The target is a Roadblock/LAMTOR2 domain-containing protein from a Gammaproteobacteria bacterium. Its site centres on a strand running from Q73 to S78, flanked on one side by a helix bearing L58, A62 and L66, and on the other by F82 and the helical residues L104 and M108.

Target sequence: MASRTEQINEVLQTLKSDMSDVVASVLVSVDGLVLASQLPPDISQENIGGVVATLLQLTQRAASELRQGAMEQVMIQSEEGFSFIVGASESTFLVVLSKKGSTLGLLMANAKNAARGIAEIM

The starting design is a 73-residue minibinder: SLDPSFVVYYDEENPNFIIIVVDKKSKMAMIMIVKGKEKDKEEVEEKVRKVLEESKDAEDMLEVFEKMREAFN

This is the structural model for those sequences.
């Protein structure tokens, strides 16, 4: 029987194999700790957790300023591609990076499905 | 039914607008990073405002995001 860590890694591997536009995925705690990742060789996980935590704080600050309450999903577009962040458990978030030109509906649907799978494991 | 709000920040160190759109009901935030000059901020804000007005019948924030992408290319 696979360990919880192995099961989570299988979810991340399946996400990448099911959607070729996915470049990387990372499971991160609210305090910035990387719990699991699927990264290409040229991407280091060293600062990803901290960057994600900072980005979530900016998002919550903007939402508070706009009196919109807490956010649970973030979609980011830049010149290089997309980042989608969704809650996986109460204290963790799944981050999925995808290529420029990705189909966003598929990205969101696949990421949410993976996050649900992770929630069931944890 | 969506009721998104937005804020636009300008990053002088990396000359970009940071457009953040948030919706309380879906609890979804959307961020677009767009190259530009600080002097164009009001034009960017008006463009966002217009897209959100035109998106009042949208079913979800993905639809709003797609319209934003079309507007900013």
């Amino acid at each position: 029987m696979a360990s919880r860590t192995e099961q989570i890694n299988e979810v991340l591997q399946t996400l990448k194999s099911d959607m070729s536009d996915v470049v990387a995925s990372v499971l991160v705690s609210v305090d910035g700790l990387v719990l699991a990742s699927q990264l290409p060789p040229d991407i280091s996980q060293e600062n990803i957790g901290g960057v994600v935590a900072t980005l979530l704080q900016l998002t919550q600050r903007a939402a508070s300023e706009l009196r919109q309450g807490a956010m649970e999903q973030v979609m980011i577009q830049s010149e290089e591609g997309f980042s989608f962040i969704v809650g996986a458990s109460e204290s963790t978030f799944l981050v999925v990076l995808s290529k420029k030109g990705s189909t966003l509906g598929l990205l969101m649907a696949n990421a949410k499905n993976a996050a649900r799978g992770i929630a069931e494991i944890m | 039914s969506l009721d998104p709000s937005f804020v636009v920040y300008y990053d002088e160190e990396n000359p970009n607008f940071i457009i953040i759109v948030v919706d309380k009901k879906s609890k979804m935030a959307m961020i677009m990073i767009v190259k530009g000059k600080e002097k164009d901020k009001e034009e960017v804000e008006e463009k966002v405002r217009k897209v959100l007005e035109e998106s009042k019948d949208a079913e979800d924030m993905l639809e709003v995001f797609e319209k934003m992408r079309e507007a900013f290319n």

The binder's third strand pairs with the target strand through backbone hydrogen bonds. Its first two strands meet the target's L66 helix, and its second helix lies against target L104. All structures and effects described here are computed predictions, and none has been confirmed by experiment. Each step mutates the template, meaning the best binder so far.

Step 1 makes M32F and D57G, and the variant's engagement with the target likely intensifies. On the third strand, M32 only grazes target Q77, whereas F32 rests against it. Loop position 57 has no steady contact before or after. The ring's broader surface is a plausible source of the gain, though the two mutations are not tested apart. Both enter the template.

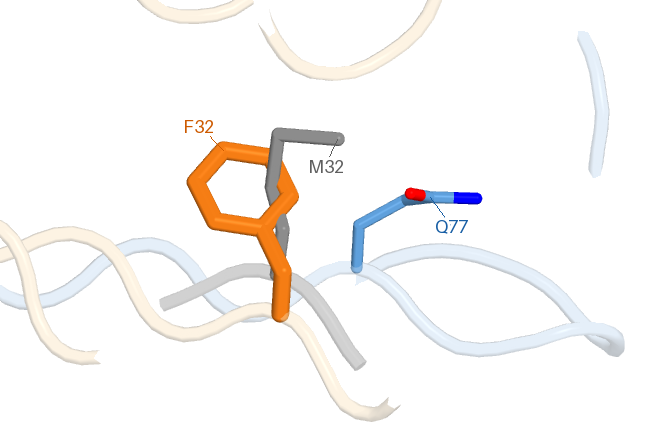
M32F beside target Q77, with the old side chain in gray, the new one in orange and the target in blue. In every panel, a dashed line is a polar contact in that particular model; only those that persist from model to model count as bonds in the text.

Step 2 combines K24S, M30F, I31R and L62W. Within the binder, these changes greatly decrease predicted affinity. On the third strand, I31 fits against target L55, V74 and I76; arginine keeps the backbone pairing but loses that packing. Binder S24 adds a hydrogen bond to target Q68, F30 settles on target M75, and W62 reaches target G105 and M108. These additions do not compensate, perhaps because a charge is costly beside such a hydrophobic patch.

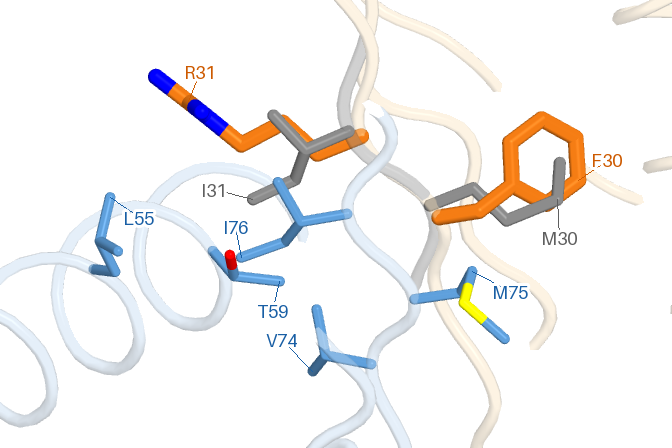
I31R and M30F with target L55, V74, M75 and I76.

Step 3 brings F6M, I31L, L62F and F65Y. Predicted affinity stands far below that of the template. Binder L31 keeps target I76 but trades L55 and V74 for T59, while position 6 stays marginal. On the second helix, F62 extends to target G105 and M108, and Y65 keeps the partners of F65. Even these conservative substitutions appear to disturb the fit, but the loss cannot be assigned to any one.

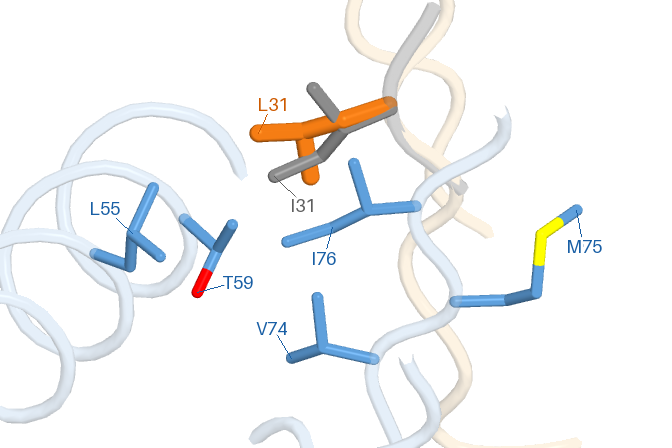
I31L with target L55, T59, V74 and I76.

Step 4 pairs A29E with I31K, which likely makes a far looser binder than the template. Both positions lie on the pairing strand, where A29 touches target M71 and V74, and I31 touches target L55, V74 and I76. The variant cannot be placed reliably on the target, so its contacts are unknown. The probable difficulty is stripping water from two charged side chains to set them against a nonpolar surface.

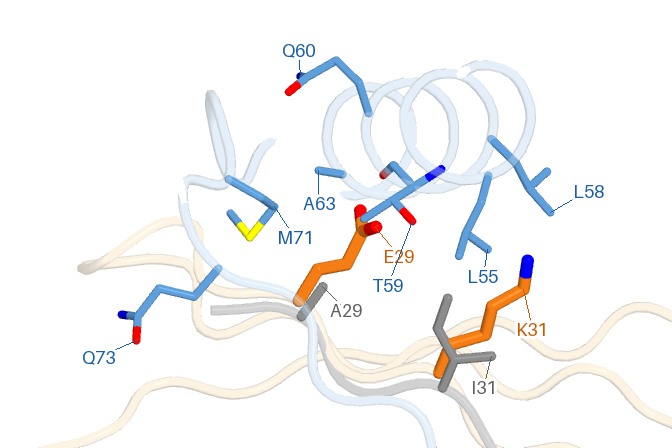
A29E and I31K laid onto the template's pose, near target L55, T59, M71 and Q73.

Step 5 tries V22T and A29V. Swapped into the template, they severely impair modelled binding. On the second strand, V22 contacts target A63, L66, Q68 and M71; the more polar threonine keeps only L66 and Q68. Binder V29 gains target T59, but the binder's I20 and I31 lose target L58 and L55, respectively. The hydroxyl may suit this spot poorly, or the extra bulk at 29 may prop the sheet away from the helix.

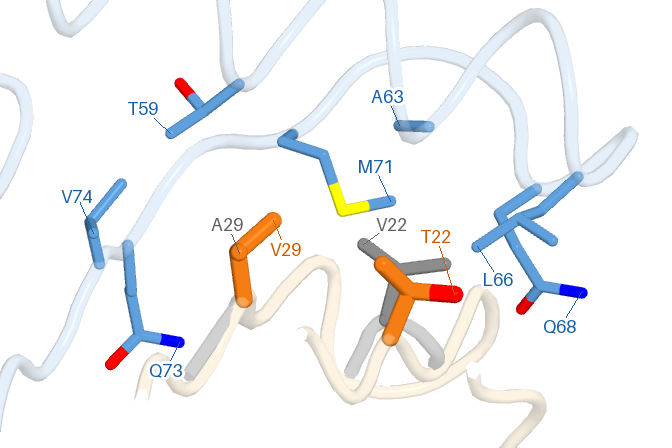
V22T and A29V with target T59, A63, L66, M71 and V74.

Step 6 makes L62F and E66D on the second helix, and engagement with the target likely fades sharply. Binder L62 sits on target L104, and phenylalanine adds G105 and M108. The shorter D66 gives up a faint contact with target L104, and binder R69 comes off target F82. Every aromatic tried at 62 accompanies a large loss, which suggests limited room, although none is tested alone.

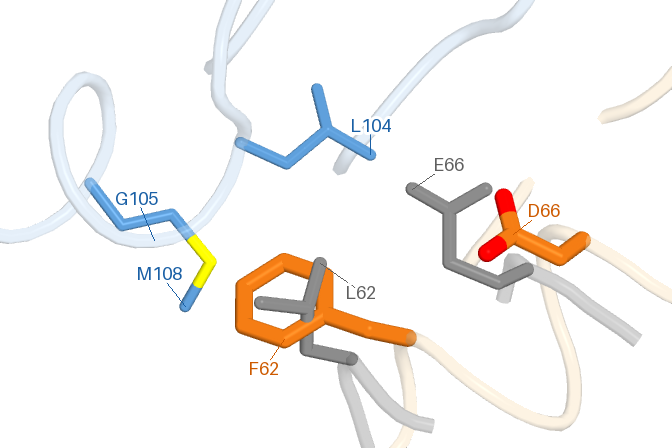
L62F and E66D with target L104, G105 and M108.

Step 7 introduces K27F and I33L, changes that greatly decrease the binder's expected affinity. At the start of the third strand, K27 forms a salt bridge with target E72. Phenylalanine preserves the packing and backbone hydrogen bonds there but cannot pair with the charge. Position 33 only brushes target Q77 with either side chain, so the missing salt bridge is the likelier cause.

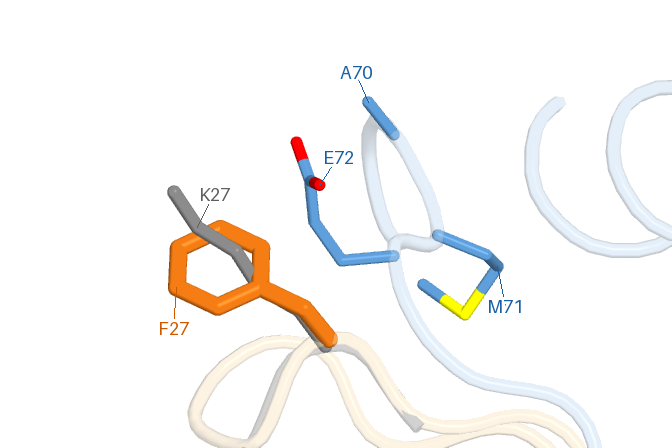
K27F with target A70, M71 and E72.

Step 8 makes S5E and I33R, after which predicted affinity stands about level with the template's. On the first strand, E5 loses serine's hydrogen bond to target Q68 but still lies against L66 and Q68. Binder R33 drops the slight contact with target Q77. Neither lost interaction seems essential, and the tolerance at 33 points further toward K27F as the trouble in step 7. The template is unchanged.

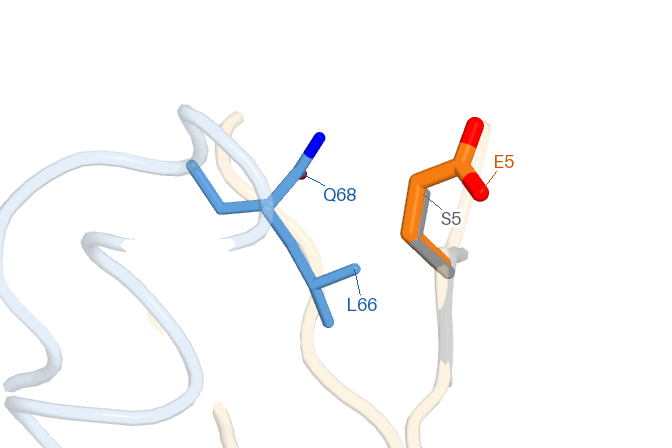
S5E with target L66 and Q68.

Step 9 pairs S5A with M28F, which likely makes a tighter binder than the template. Alanine gives up the hydrogen bond to target Q68 while keeping the packing. On the third strand, F28 meets the same target residues as methionine, Q73, M75 and M108, and neighbouring K27 picks up target M71. A rigid ring may fill this space better than a flexible chain, but the contacts do not settle it. Both mutations are carried forward.

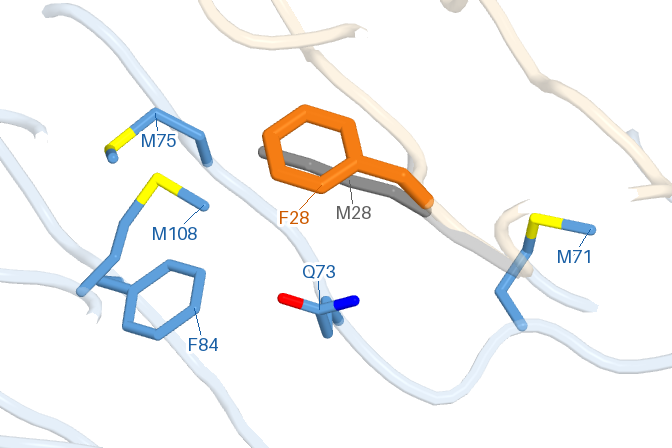
M28F with target Q73, M75, F84 and M108.

Step 10 swaps I31V and E66L into the template, and modelled binding is essentially unaltered. Binder V31 keeps the strand pairing and target I76 but no longer reaches L55 or V74, while binder I20 gains target T59. Position 66 still only skims target L104. Valine shares isoleucine's strand-favoring beta branch, which may be why this variant fares better than the one with leucine at 31. Neither mutation is kept.

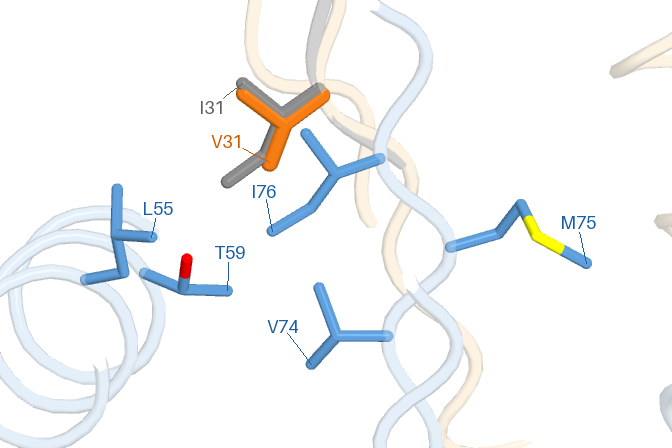
I31V with target L55, V74 and I76.

Step 11 combines V22M, D23E, S26Y and R69I, and the variant's engagement likely fades. Binder M22 adds target T59 and A62 to valine's partners, E23 remains peripheral, and loop residue Y26 gains a backbone hydrogen bond to target Q73. On the second helix, I69 still touches target Q77 and F82 but lacks arginine's hydrogen bond to Q77. That loss, or crowding at 22, could outweigh the new contacts.

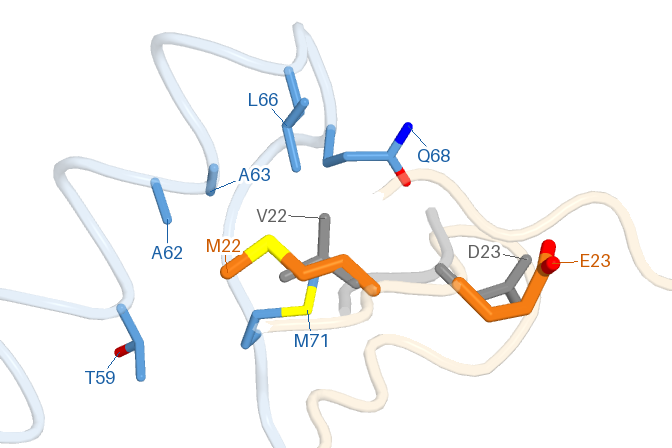
V22M and D23E with target T59, A62, A63, L66, Q68 and M71.

Step 12 makes A5S, K27Y, M30Q and E66M, which together steeply decrease predicted affinity. Serine restores the hydrogen bond to target Q68, and binder positions 30 and 66 stay at the margins. Tyrosine at 27 removes the salt bridge to target E72, echoing step 7. The binder's V22, A29 and I31 also lose target A63, V74 and L55, respectively, so looser hydrophobic packing may contribute.

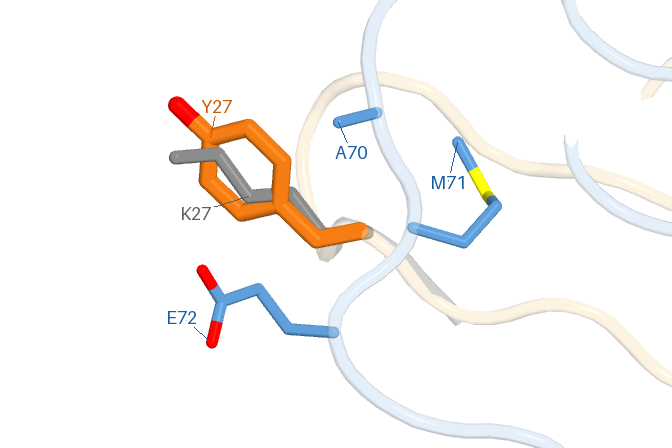
K27Y with target A70, M71 and E72.

Step 13 brings F17L, F28M, F32K and N73K, and computed affinity stands roughly level with the template's. Binder M28 trades target M75 for F84. K32 keeps the packing against target Q77 and adds a hydrogen bond to it, while the binder's terminal residue 73 loses one. Position 17 has no steady contact either way. These effects may cancel, and they caution against crediting step 9 to F28 alone. The template stays.

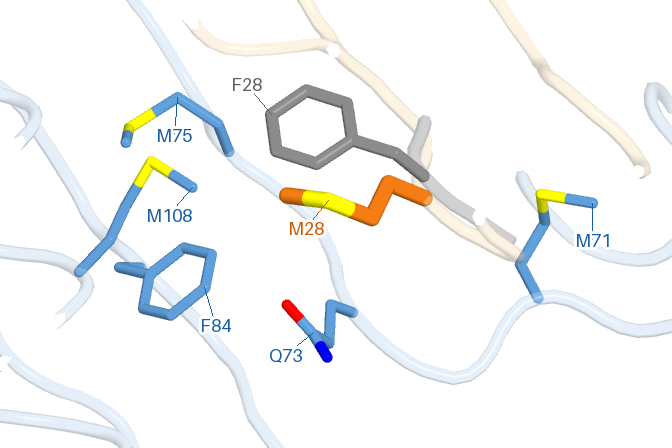
F28M with target Q73, M75, F84 and M108.

Step 14 joins F28R, F65V, E66D and R69L, likely making a much looser binder. On the second helix, F65 spans target M75, Q77, F82 and L104, whereas valine scarcely reaches L104. Binder R28 hydrogen bonds to target Q73 but loses M108 and brings its positive charge near target K112. Binder L69 loses target F82 and the hydrogen bond to Q77, and D66 has no steady contact. Lost packing and charge repulsion probably compound each other.

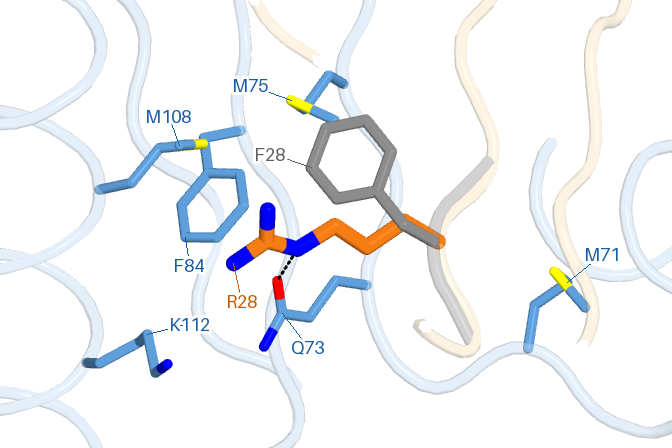
F28R with target Q73, M75, M108 and K112.

Step 15 places L62E and F65L in the template, and they strongly impair predicted binding. Binder L62 now covers target L104 and M108, of which glutamate keeps only M108. Leucine at 65 holds target M75 and L104 but falls short of Q77 and F82. As in step 14, the result fits a need for broad nonpolar cover here, though added charge and reduced size cannot be separated.

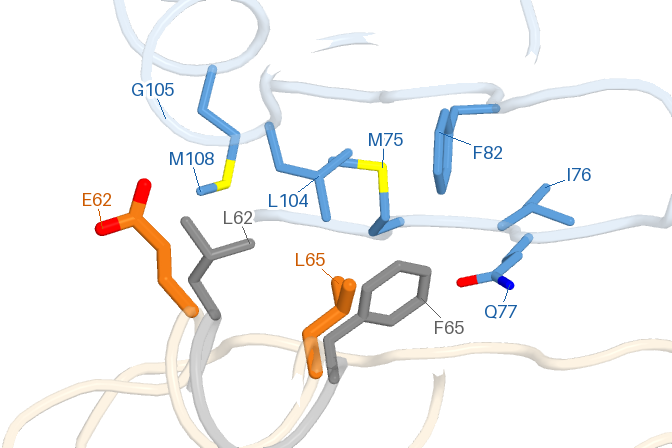
L62E and F65L with target M75, Q77, F82, L104 and M108.

Step 16 makes M30I, V34L, V48T and E66N, and engagement with the target likely intensifies. Before and after, binder position 30 only grazes target M75, position 66 only grazes target L104, and 34 and 48 have no steady contact. Elsewhere, the binder's F28 gains target F84, F65 gains target I76, and R69 shifts its packing from target Q77 to L104. The mutated residues' own contacts do not explain the gain, which may be indirect. All four are kept.

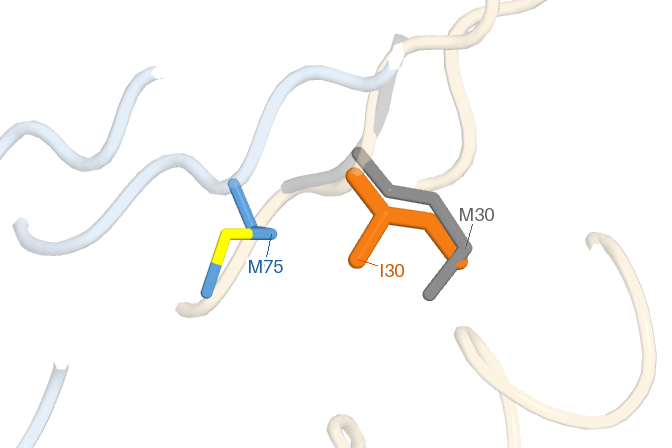
M30I beside target M75.

The step 16 variant is the best design overall, with a confidently modelled interface and predicted binding far better than at the start. It carries S5A, M28F, M30I, M32F, V34L, V48T, D57G and E66N.

Final sequence: SLDPAFVVYYDEENPNFIIIVVDKKSKFAIIFILKGKEKDKEEVEEKTRKVLEESKGAEDMLEVFNKMREAFN

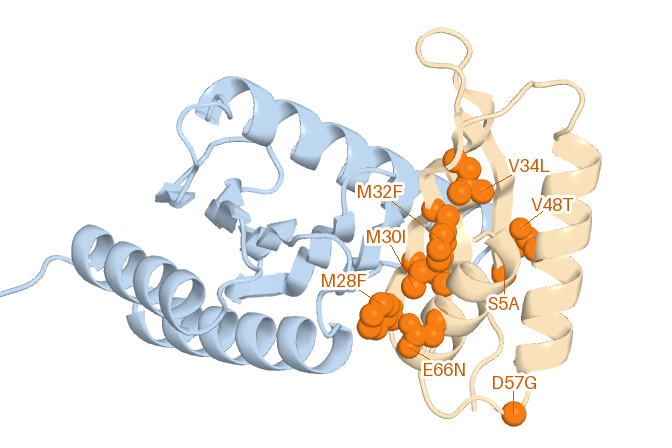
The final complex, with the target in pale blue, the binder in pale orange and side chains that differ from the start as orange spheres.

The predictions favor a binder that pairs its third strand with target E72 to Q77 and covers the nonpolar surfaces on both sides. Because every step changes several residues, the preferences at single positions are inferences. Toward the target's L66 helix, they are a small alanine at binder position 29, a beta-branched isoleucine or valine at 31, and valine at 22. Toward target M75, L104 and M108, they are phenylalanine or methionine at binder position 28, leucine at 62 and phenylalanine at 65. Lysine at 27 complements target E72, while arginine at 69 hydrogen bonds to target Q77 and phenylalanine, or perhaps lysine, at 32 lies against it. The side chains at binder positions 5 and 33 appear more forgiving.

The predictions disfavor charges at binder positions 28, 29, 31 and 62, aromatics at 27 or 62, and smaller side chains at 65. Extra contacts from a bulkier residue are a poor guide, and the favored designs keep the existing hydrophobic fit and the salt bridge to target E72 intact.